Reading a Mixed Surface: A Nanobody Against a DUF3293 Domain-Containing Protein

The target here was a DUF3293 domain-containing protein from Propionivibrio, and the site posed a problem of mixed chemistry. Leu42, Pro81, Phe83 and Leu103 offered a hydrophobic patch, while charged residues lay around it: Glu43, Glu73, Glu76, Glu77 and Asp126 were acidic, Arg41 and Arg106 basic. A binder had to fill the patch without leaving charges or polar groups badly matched at its edges.

Nobody measured binding for this study; structures and outcomes alike are what a structure prediction model computed.

Target sequence: MKTNVLDASFRATSYQVETSDGVFRLRIGEMHPEFDNFLRRLELSCWGVITAYNPGRVLREEDNAERQIRLLERIEELGWPHFPACNIADDDLWPVEPGYLLLQVREMAVCHLAAEFDQSACVCGDTGAAPRLVWI

The binder was a nanobody, numbered sequentially along the chain shown rather than by an antibody scheme.

Starting nanobody: QVKLQESGGGLVQPGGSLRLSCASSVPISSLNVMGWYRQAPGKQRELVAGIWRLIGTDYADSVKGRFTISRDDAKNTVFLQMNSLTTEDTAVYYCNAAKFEDDDIEQYWGQGTQVTVSS

Predicted complex (target, then binder):
Amino acid sequence: MKTNVLDASFRATSYQVETSDGVFRLRIGEMHPEFDNFLRRLELSCWGVITAYNPGRVLREEDNAERQIRLLERIEELGWPHFPACNIADDDLWPVEPGYLLLQVREMAVCHLAAEFDQSACVCGDTGAAPRLVWI
Amino acid sequence: QVKLQESGGGLVQPGGSLRLSCASSVPISSLNVMGWYRQAPGKQRELVAGIWRLIGTDYADSVKGRFTISRDDAKNTVFLQMNSLTTEDTAVYYCNAAKFEDDDIEQYWGQGTQVTVSS
């Protein structure tokens, strides 16, 4: 369920992606020229960032770890190219959430996978555009 | 359209080595990424190693330092050198290739080759 507080929380977060070209910190609504160069060099047109952590509430670390294992299993079953990522909230009290950068995966598919893990939103993008927040 | 043929699997003792090959029916320079996945009985298929046309290689944490992926464009073949094998490496190994189109990904899979690590 989208709320003003939840929307602000997602926007007050850095989406760090750890690629072969280096580490990029992405922000919703802000172009990242070096990440855009990475996308163009790999001839990619779309991408997403996803996590299985803390579906609408904070879970214990062992429960979150099990969810991340299942998320990676799903990504690998689908054969989707991916890199490690993590969500780093501006609020130091919120734990860092590990995740994955999905490459050449359309918004609809990213959202369907995020919904399997009870996430409220995910981050998607197209080459040449700023990252966007997508509500599920 | 793209056909992938694995070879090099077999039975090996713990600590041993094997080299897998994946021959492509098309130039591997036309494929964005190739790699190896594996599936052990009762487990989900997992990524082992990938090699990107335009960048380097990546590996699952469980195989880093023991496995090496490489390519030979002239032979249209990708290789997986597997050293220091353990029983945990027992699985069917599948060659995979991905070709990026606009907003789509076309994937191709080999038939798989069995690797068995047993004393």

In the starting model, the second binding loop (CDR2) placed Trp52 against target Leu42, Pro81, Phe83 and Leu103. Next to it, Arg53 formed a salt bridge with target Glu43, and Leu54 and Ile55 both touched target Leu42. The third loop (CDR3) set Phe100 against target Leu44, Pro81 and Gln104, and its backbone at Glu101 and Asp102 hydrogen-bonded to the target. Framework residues contributed too: the side chain of Arg45 hydrogen-bonded to the backbone of target Glu77, and the backbone of Leu47 to target Glu76. This design was the first template.

The first variant carried Ile105Leu, in CDR3, and came out behind the template in the prediction. Ile105 had rested against target Pro81; with leucine, the model no longer settled on a reliable placement. Both side chains are hydrophobic and similar in size, so the difference in branching may have mattered. The template was unchanged.

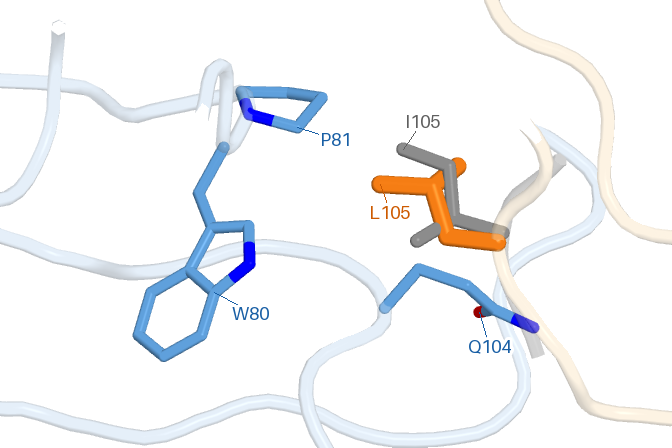
Close-up of Ile105Leu laid onto the earlier design's pose, with the old side chain in gray, the new one in orange and target Trp80, Pro81 and Gln104 in blue. Throughout, dashed lines are the polar contacts of just the one model drawn; only those that persist from model to model count as bonds in the text.

The next variant paired Trp52Phe in CDR2 with Asp104Lys in CDR3, and was disfavored by the calculation. Trp52 had covered the hydrophobic patch, whereas Asp104 had only grazed target Gln104. Phenylalanine is smaller than tryptophan and may have covered less of the patch, but the pair was tested together and the blame cannot be divided. The template stayed as it was.

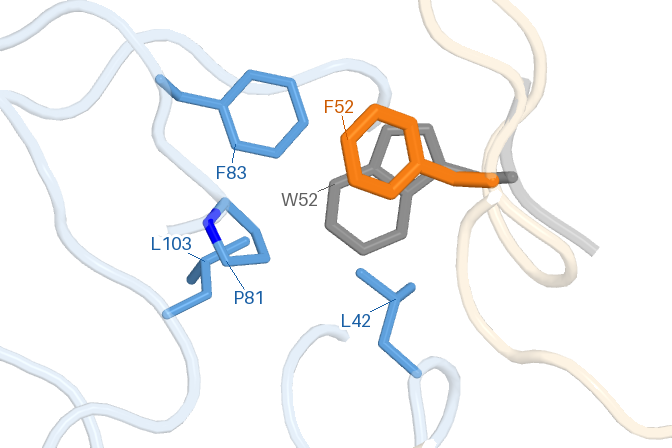
Close-up of Trp52Phe laid onto the earlier design's pose, with target Leu42, Pro81, Phe83 and Leu103.

Leu54Gln and Phe100Asn were then combined, and this variant also fell behind. Leu54 had touched target Leu42 and Glu43 while its backbone hydrogen-bonded to target Arg41; Phe100 had lain against Leu44, Pro81 and Gln104. Both mutations put a polar amide where a hydrophobic side chain had been, a likely cost at such contacts, though neither could be singled out. The template was kept.

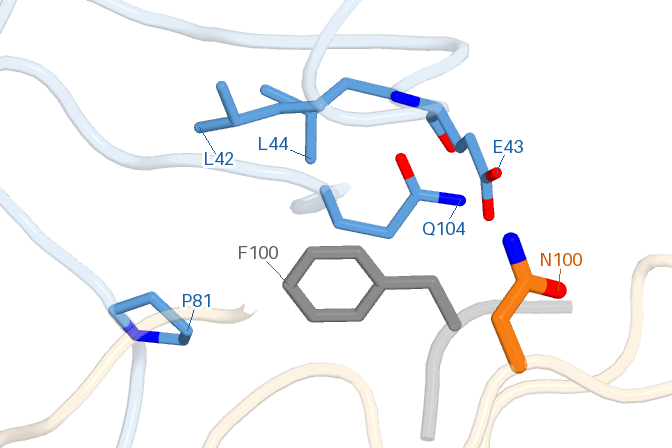
Close-up of Phe100Asn laid onto the earlier design's pose, with target Leu42, Glu43, Leu44, Pro81 and Gln104.

The same two positions were changed in another way, by Leu54Tyr with Phe100Leu. The prediction placed this variant behind the template, again without a dependable pose. Tyrosine is bulkier than leucine, and leucine lacks the aromatic ring of phenylalanine, so either change may have disturbed the fit. The pairing leaves their shares unknown, and the template did not change.

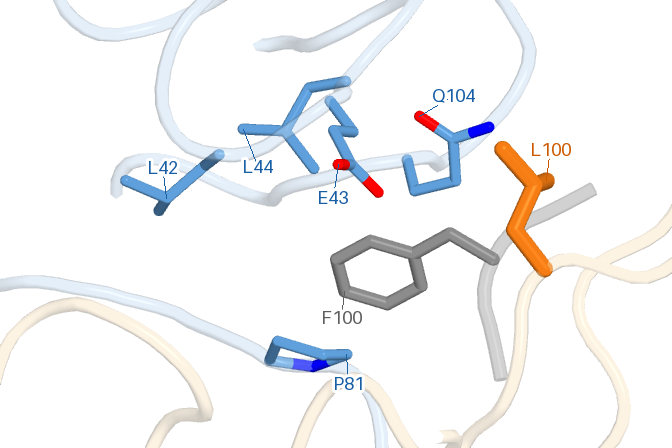
Close-up of Phe100Leu laid onto the earlier design's pose, with target Leu42, Glu43, Leu44, Pro81 and Gln104.

Leu54Gly was made alone, and it too was disfavored by the calculation. Glycine has no side chain to replace leucine's contacts with target Leu42 and Glu43, and that loss probably contributed. Because this variant isolated the position, it tied a penalty to residue 54 itself. The template remained in place.

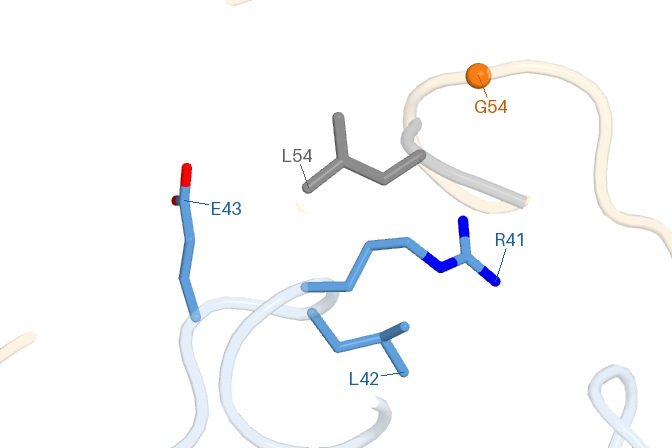
Close-up of Leu54Gly laid onto the earlier design's pose, with target Arg41, Leu42 and Glu43.

Glu101Asn, in CDR3, came out behind as well. The only listed contact of Glu101 was a hydrogen bond from its backbone to target Gln104, which asparagine could in principle also make. The contacts therefore do not explain the result. The template was retained.

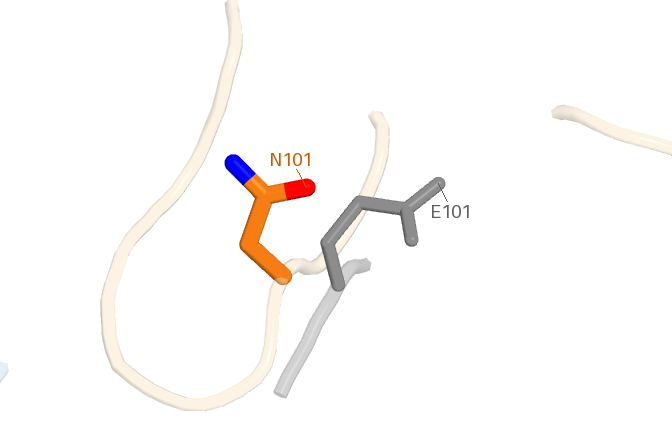
Close-up of Glu101Asn, with no target residue close enough to be drawn.

Ile105Pro returned to the residue beside target Pro81, and the calculation ranked it below the template. No trustworthy placement emerged. Proline is hydrophobic but rigid, and with leucine also disfavored here, the shape of isoleucine seems to matter as well as its hydrophobic character. The template carried on unaltered.

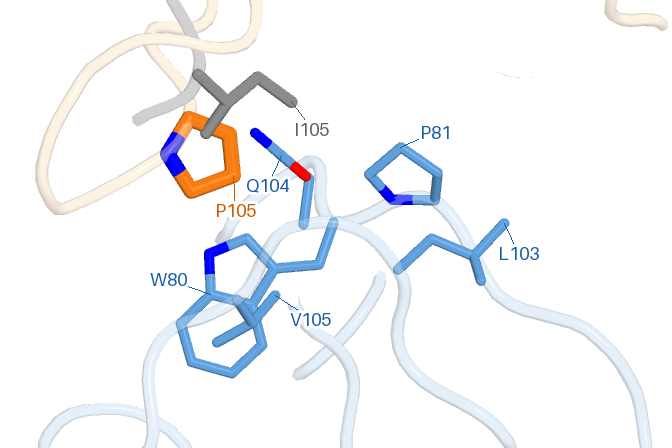
Close-up of Ile105Pro, with target Trp80, Pro81, Leu103, Gln104 and Val105.

A double variant, Asp104Thr with Gln107Phe, was behind in the prediction. The side chain of Gln107 had hydrogen-bonded to the backbone of target Leu78 and rested on Gly79, while Asp104 had made only slight contact with Gln104. Phenylalanine cannot form that side-chain hydrogen bond, which may be part of the reason, but the effect of Asp104Thr was not separated from it. The template was not replaced.

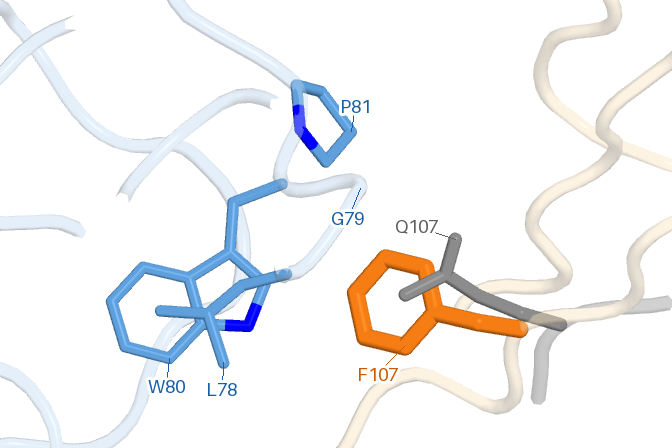
Close-up of Gln107Phe, with target Leu78, Gly79, Trp80 and Pro81.

Arg53Trp, in CDR2, was likewise disfavored. Arg53 had paired its positive charge with the negative charge of target Glu43. Tryptophan is uncharged, so the salt bridge was necessarily lost, and this plausibly weakened the predicted interface. The template kept its arginine.

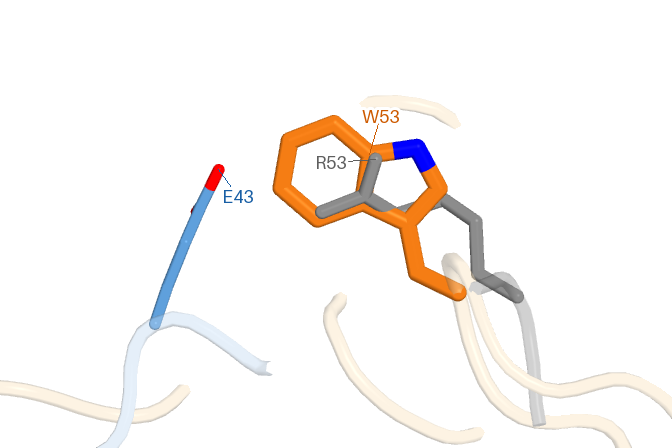
Close-up of Arg53Trp, with target Glu43.

Val33Lys, in the first binding loop (CDR1), came out ahead in the prediction. Val33 had made no steady contact with the target, and Lys33 only brushed Pro81. Elsewhere, binder Asp103 left target Arg106 and came near Asp126, a pairing of like charges that would not be expected to help. The listed contacts thus do not account for the gain. Lys33 was carried forward in a new template.

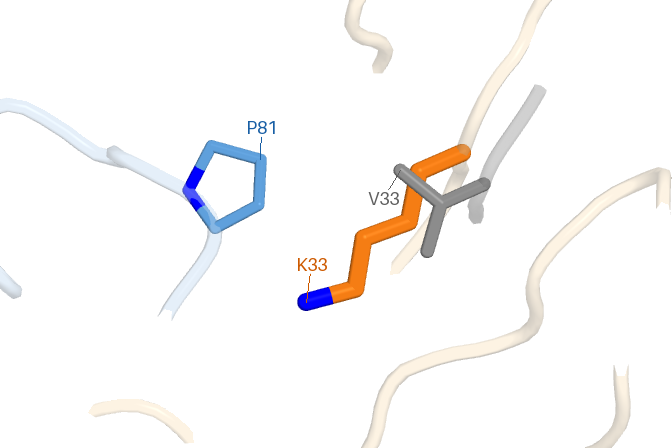
Close-up of Val33Lys, with target Pro81.

On that template, Phe100Met fell far behind. Phe100 had still lain against target Leu44, Pro81 and Gln104, and methionine gave no dependable pose. Methionine is hydrophobic but flexible and not aromatic, which suggests that the flat, rigid ring was valuable here. The Lys33 template stood.

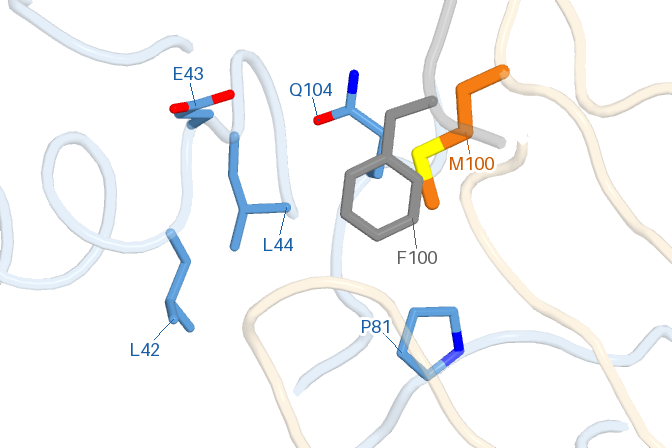
Close-up of Phe100Met, with target Leu42, Glu43, Leu44, Pro81 and Gln104.

Phe100Gly was also strongly disfavored by the calculation. Glycine removed the whole side chain, and with it the ring's contacts with Leu44, Pro81 and Gln104, a probable source of the large penalty. The template was again unchanged.

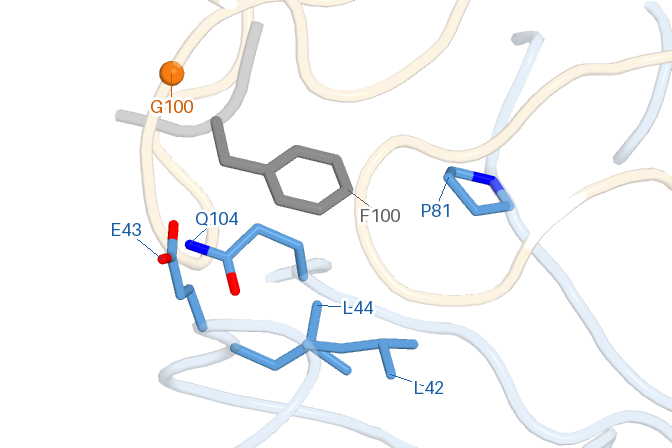
Close-up of Phe100Gly laid onto the earlier design's pose, with target Leu42, Glu43, Leu44, Pro81 and Gln104.

Trp52Phe was next joined to Phe100Glu, and the prediction put this variant far behind. Glutamate brought a negative charge to a place where an aromatic ring had met Leu44 and Pro81, which was probably unfavorable. Trp52Phe may have added to the loss, but it was not tested alone. The template held its place.

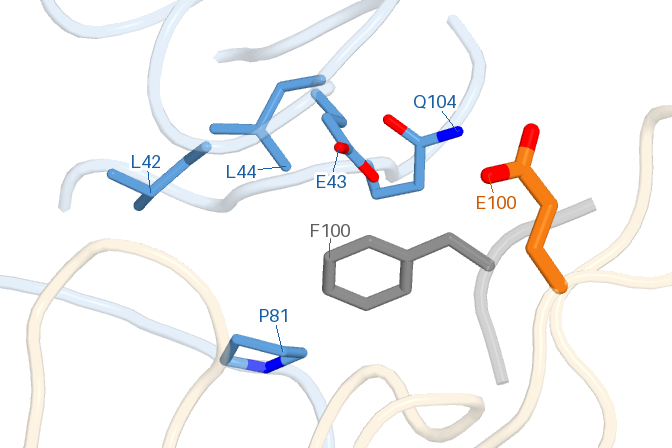
Close-up of Phe100Glu laid onto the earlier design's pose, with target Leu42, Glu43, Leu44, Pro81 and Gln104.

Asp103Arg, in CDR3, came out far ahead. Asp103 had hydrogen-bonded to target Ser45 but sat near Asp126, negative beside negative. Arg103 formed a salt bridge with Asp126, touched Cys46, and kept a hydrogen bond to Ser45 through its backbone. Replacing a repulsion with an attraction is the likeliest reason for the large gain. Arg103 joined Lys33 in the template.

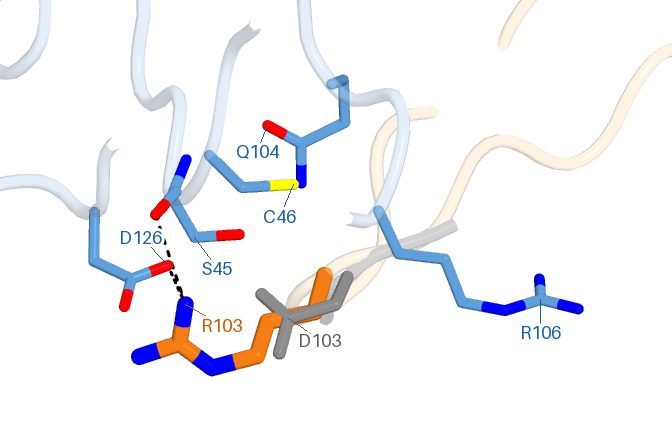
Close-up of Asp103Arg, with target Ser45, Cys46, Gln104, Arg106 and Asp126.

Ile55Leu and Thr57Pro, both in CDR2, were introduced together, and the variant was favored over the template. Ile55 had touched only target Leu42; Leu55 reached Asp21, Leu42 and Phe83. Residue 57 had no steady contact before or after, and binder Asn32 gained a hydrogen bond to target Glu43. The wider hydrophobic contact of Leu55 may have helped, but the pair was not separated. Both mutations were carried forward.

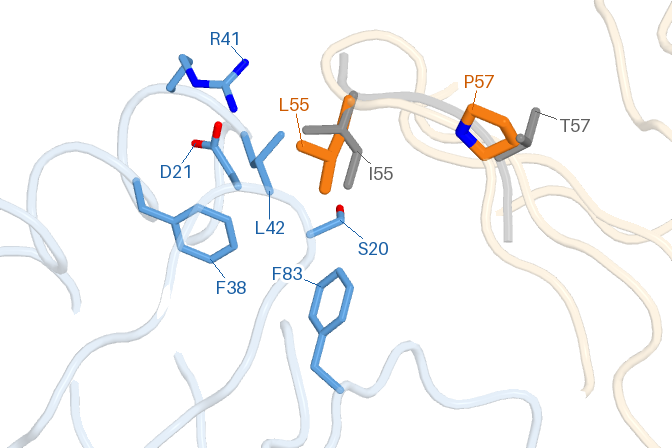
Close-up of Ile55Leu and Thr57Pro, with target Ser20, Asp21, Phe38, Arg41, Leu42 and Phe83.

That variant was the best overall. It carried Val33Lys, Asp103Arg, Ile55Leu and Thr57Pro, and came out far ahead of the starting design in the prediction, with a confidently modelled interface.

Final nanobody: QVKLQESGGGLVQPGGSLRLSCASSVPISSLNKMGWYRQAPGKQRELVAGIWRLLGPDYADSVKGRFTISRDDAKNTVFLQMNSLTTEDTAVYYCNAAKFEDRDIEQYWGQGTQVTVSS

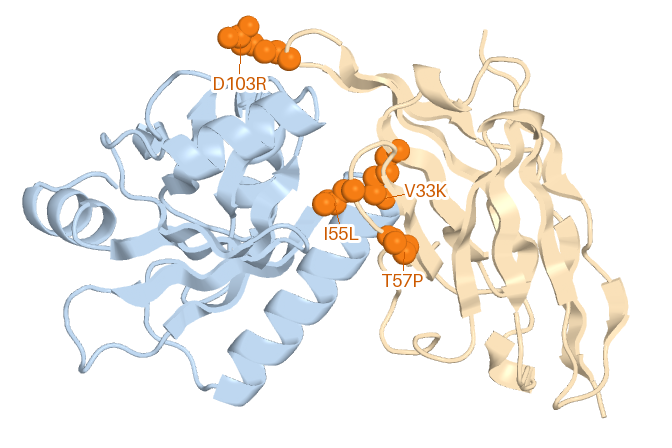
The whole final complex, with the target in pale blue, the binder in pale orange and the side chains that differ from the start as orange spheres.

What the predictions favor at this site is a hydrophobic core framed by matched charges. At position 100 they favor phenylalanine: methionine and glycine each cost heavily on their own, and asparagine, leucine and glutamate fared no better in combinations. Position 54 favors leucine, since glycine alone was disfavored. Position 105 favors isoleucine over leucine or proline. Tryptophan at 52 covers much of the patch and is worth keeping, although phenylalanine there was only ever tried beside another mutation.

At the edges, the predictions favor positive charge facing target acids: arginine at 53 toward Glu43 and, most clearly, arginine at 103 toward Asp126. An acidic side chain near Asp126 is best avoided. Lysine at 33 was favored for reasons the contacts leave open, as was glutamate over asparagine at 101. Leucine at 55 with proline at 57 is supported only as a pair, and glutamine at 107 is a cautious choice for its hydrogen bond to the backbone of Leu78. The framework contacts, including Arg45 with Glu77, were never varied, so their importance remains untested.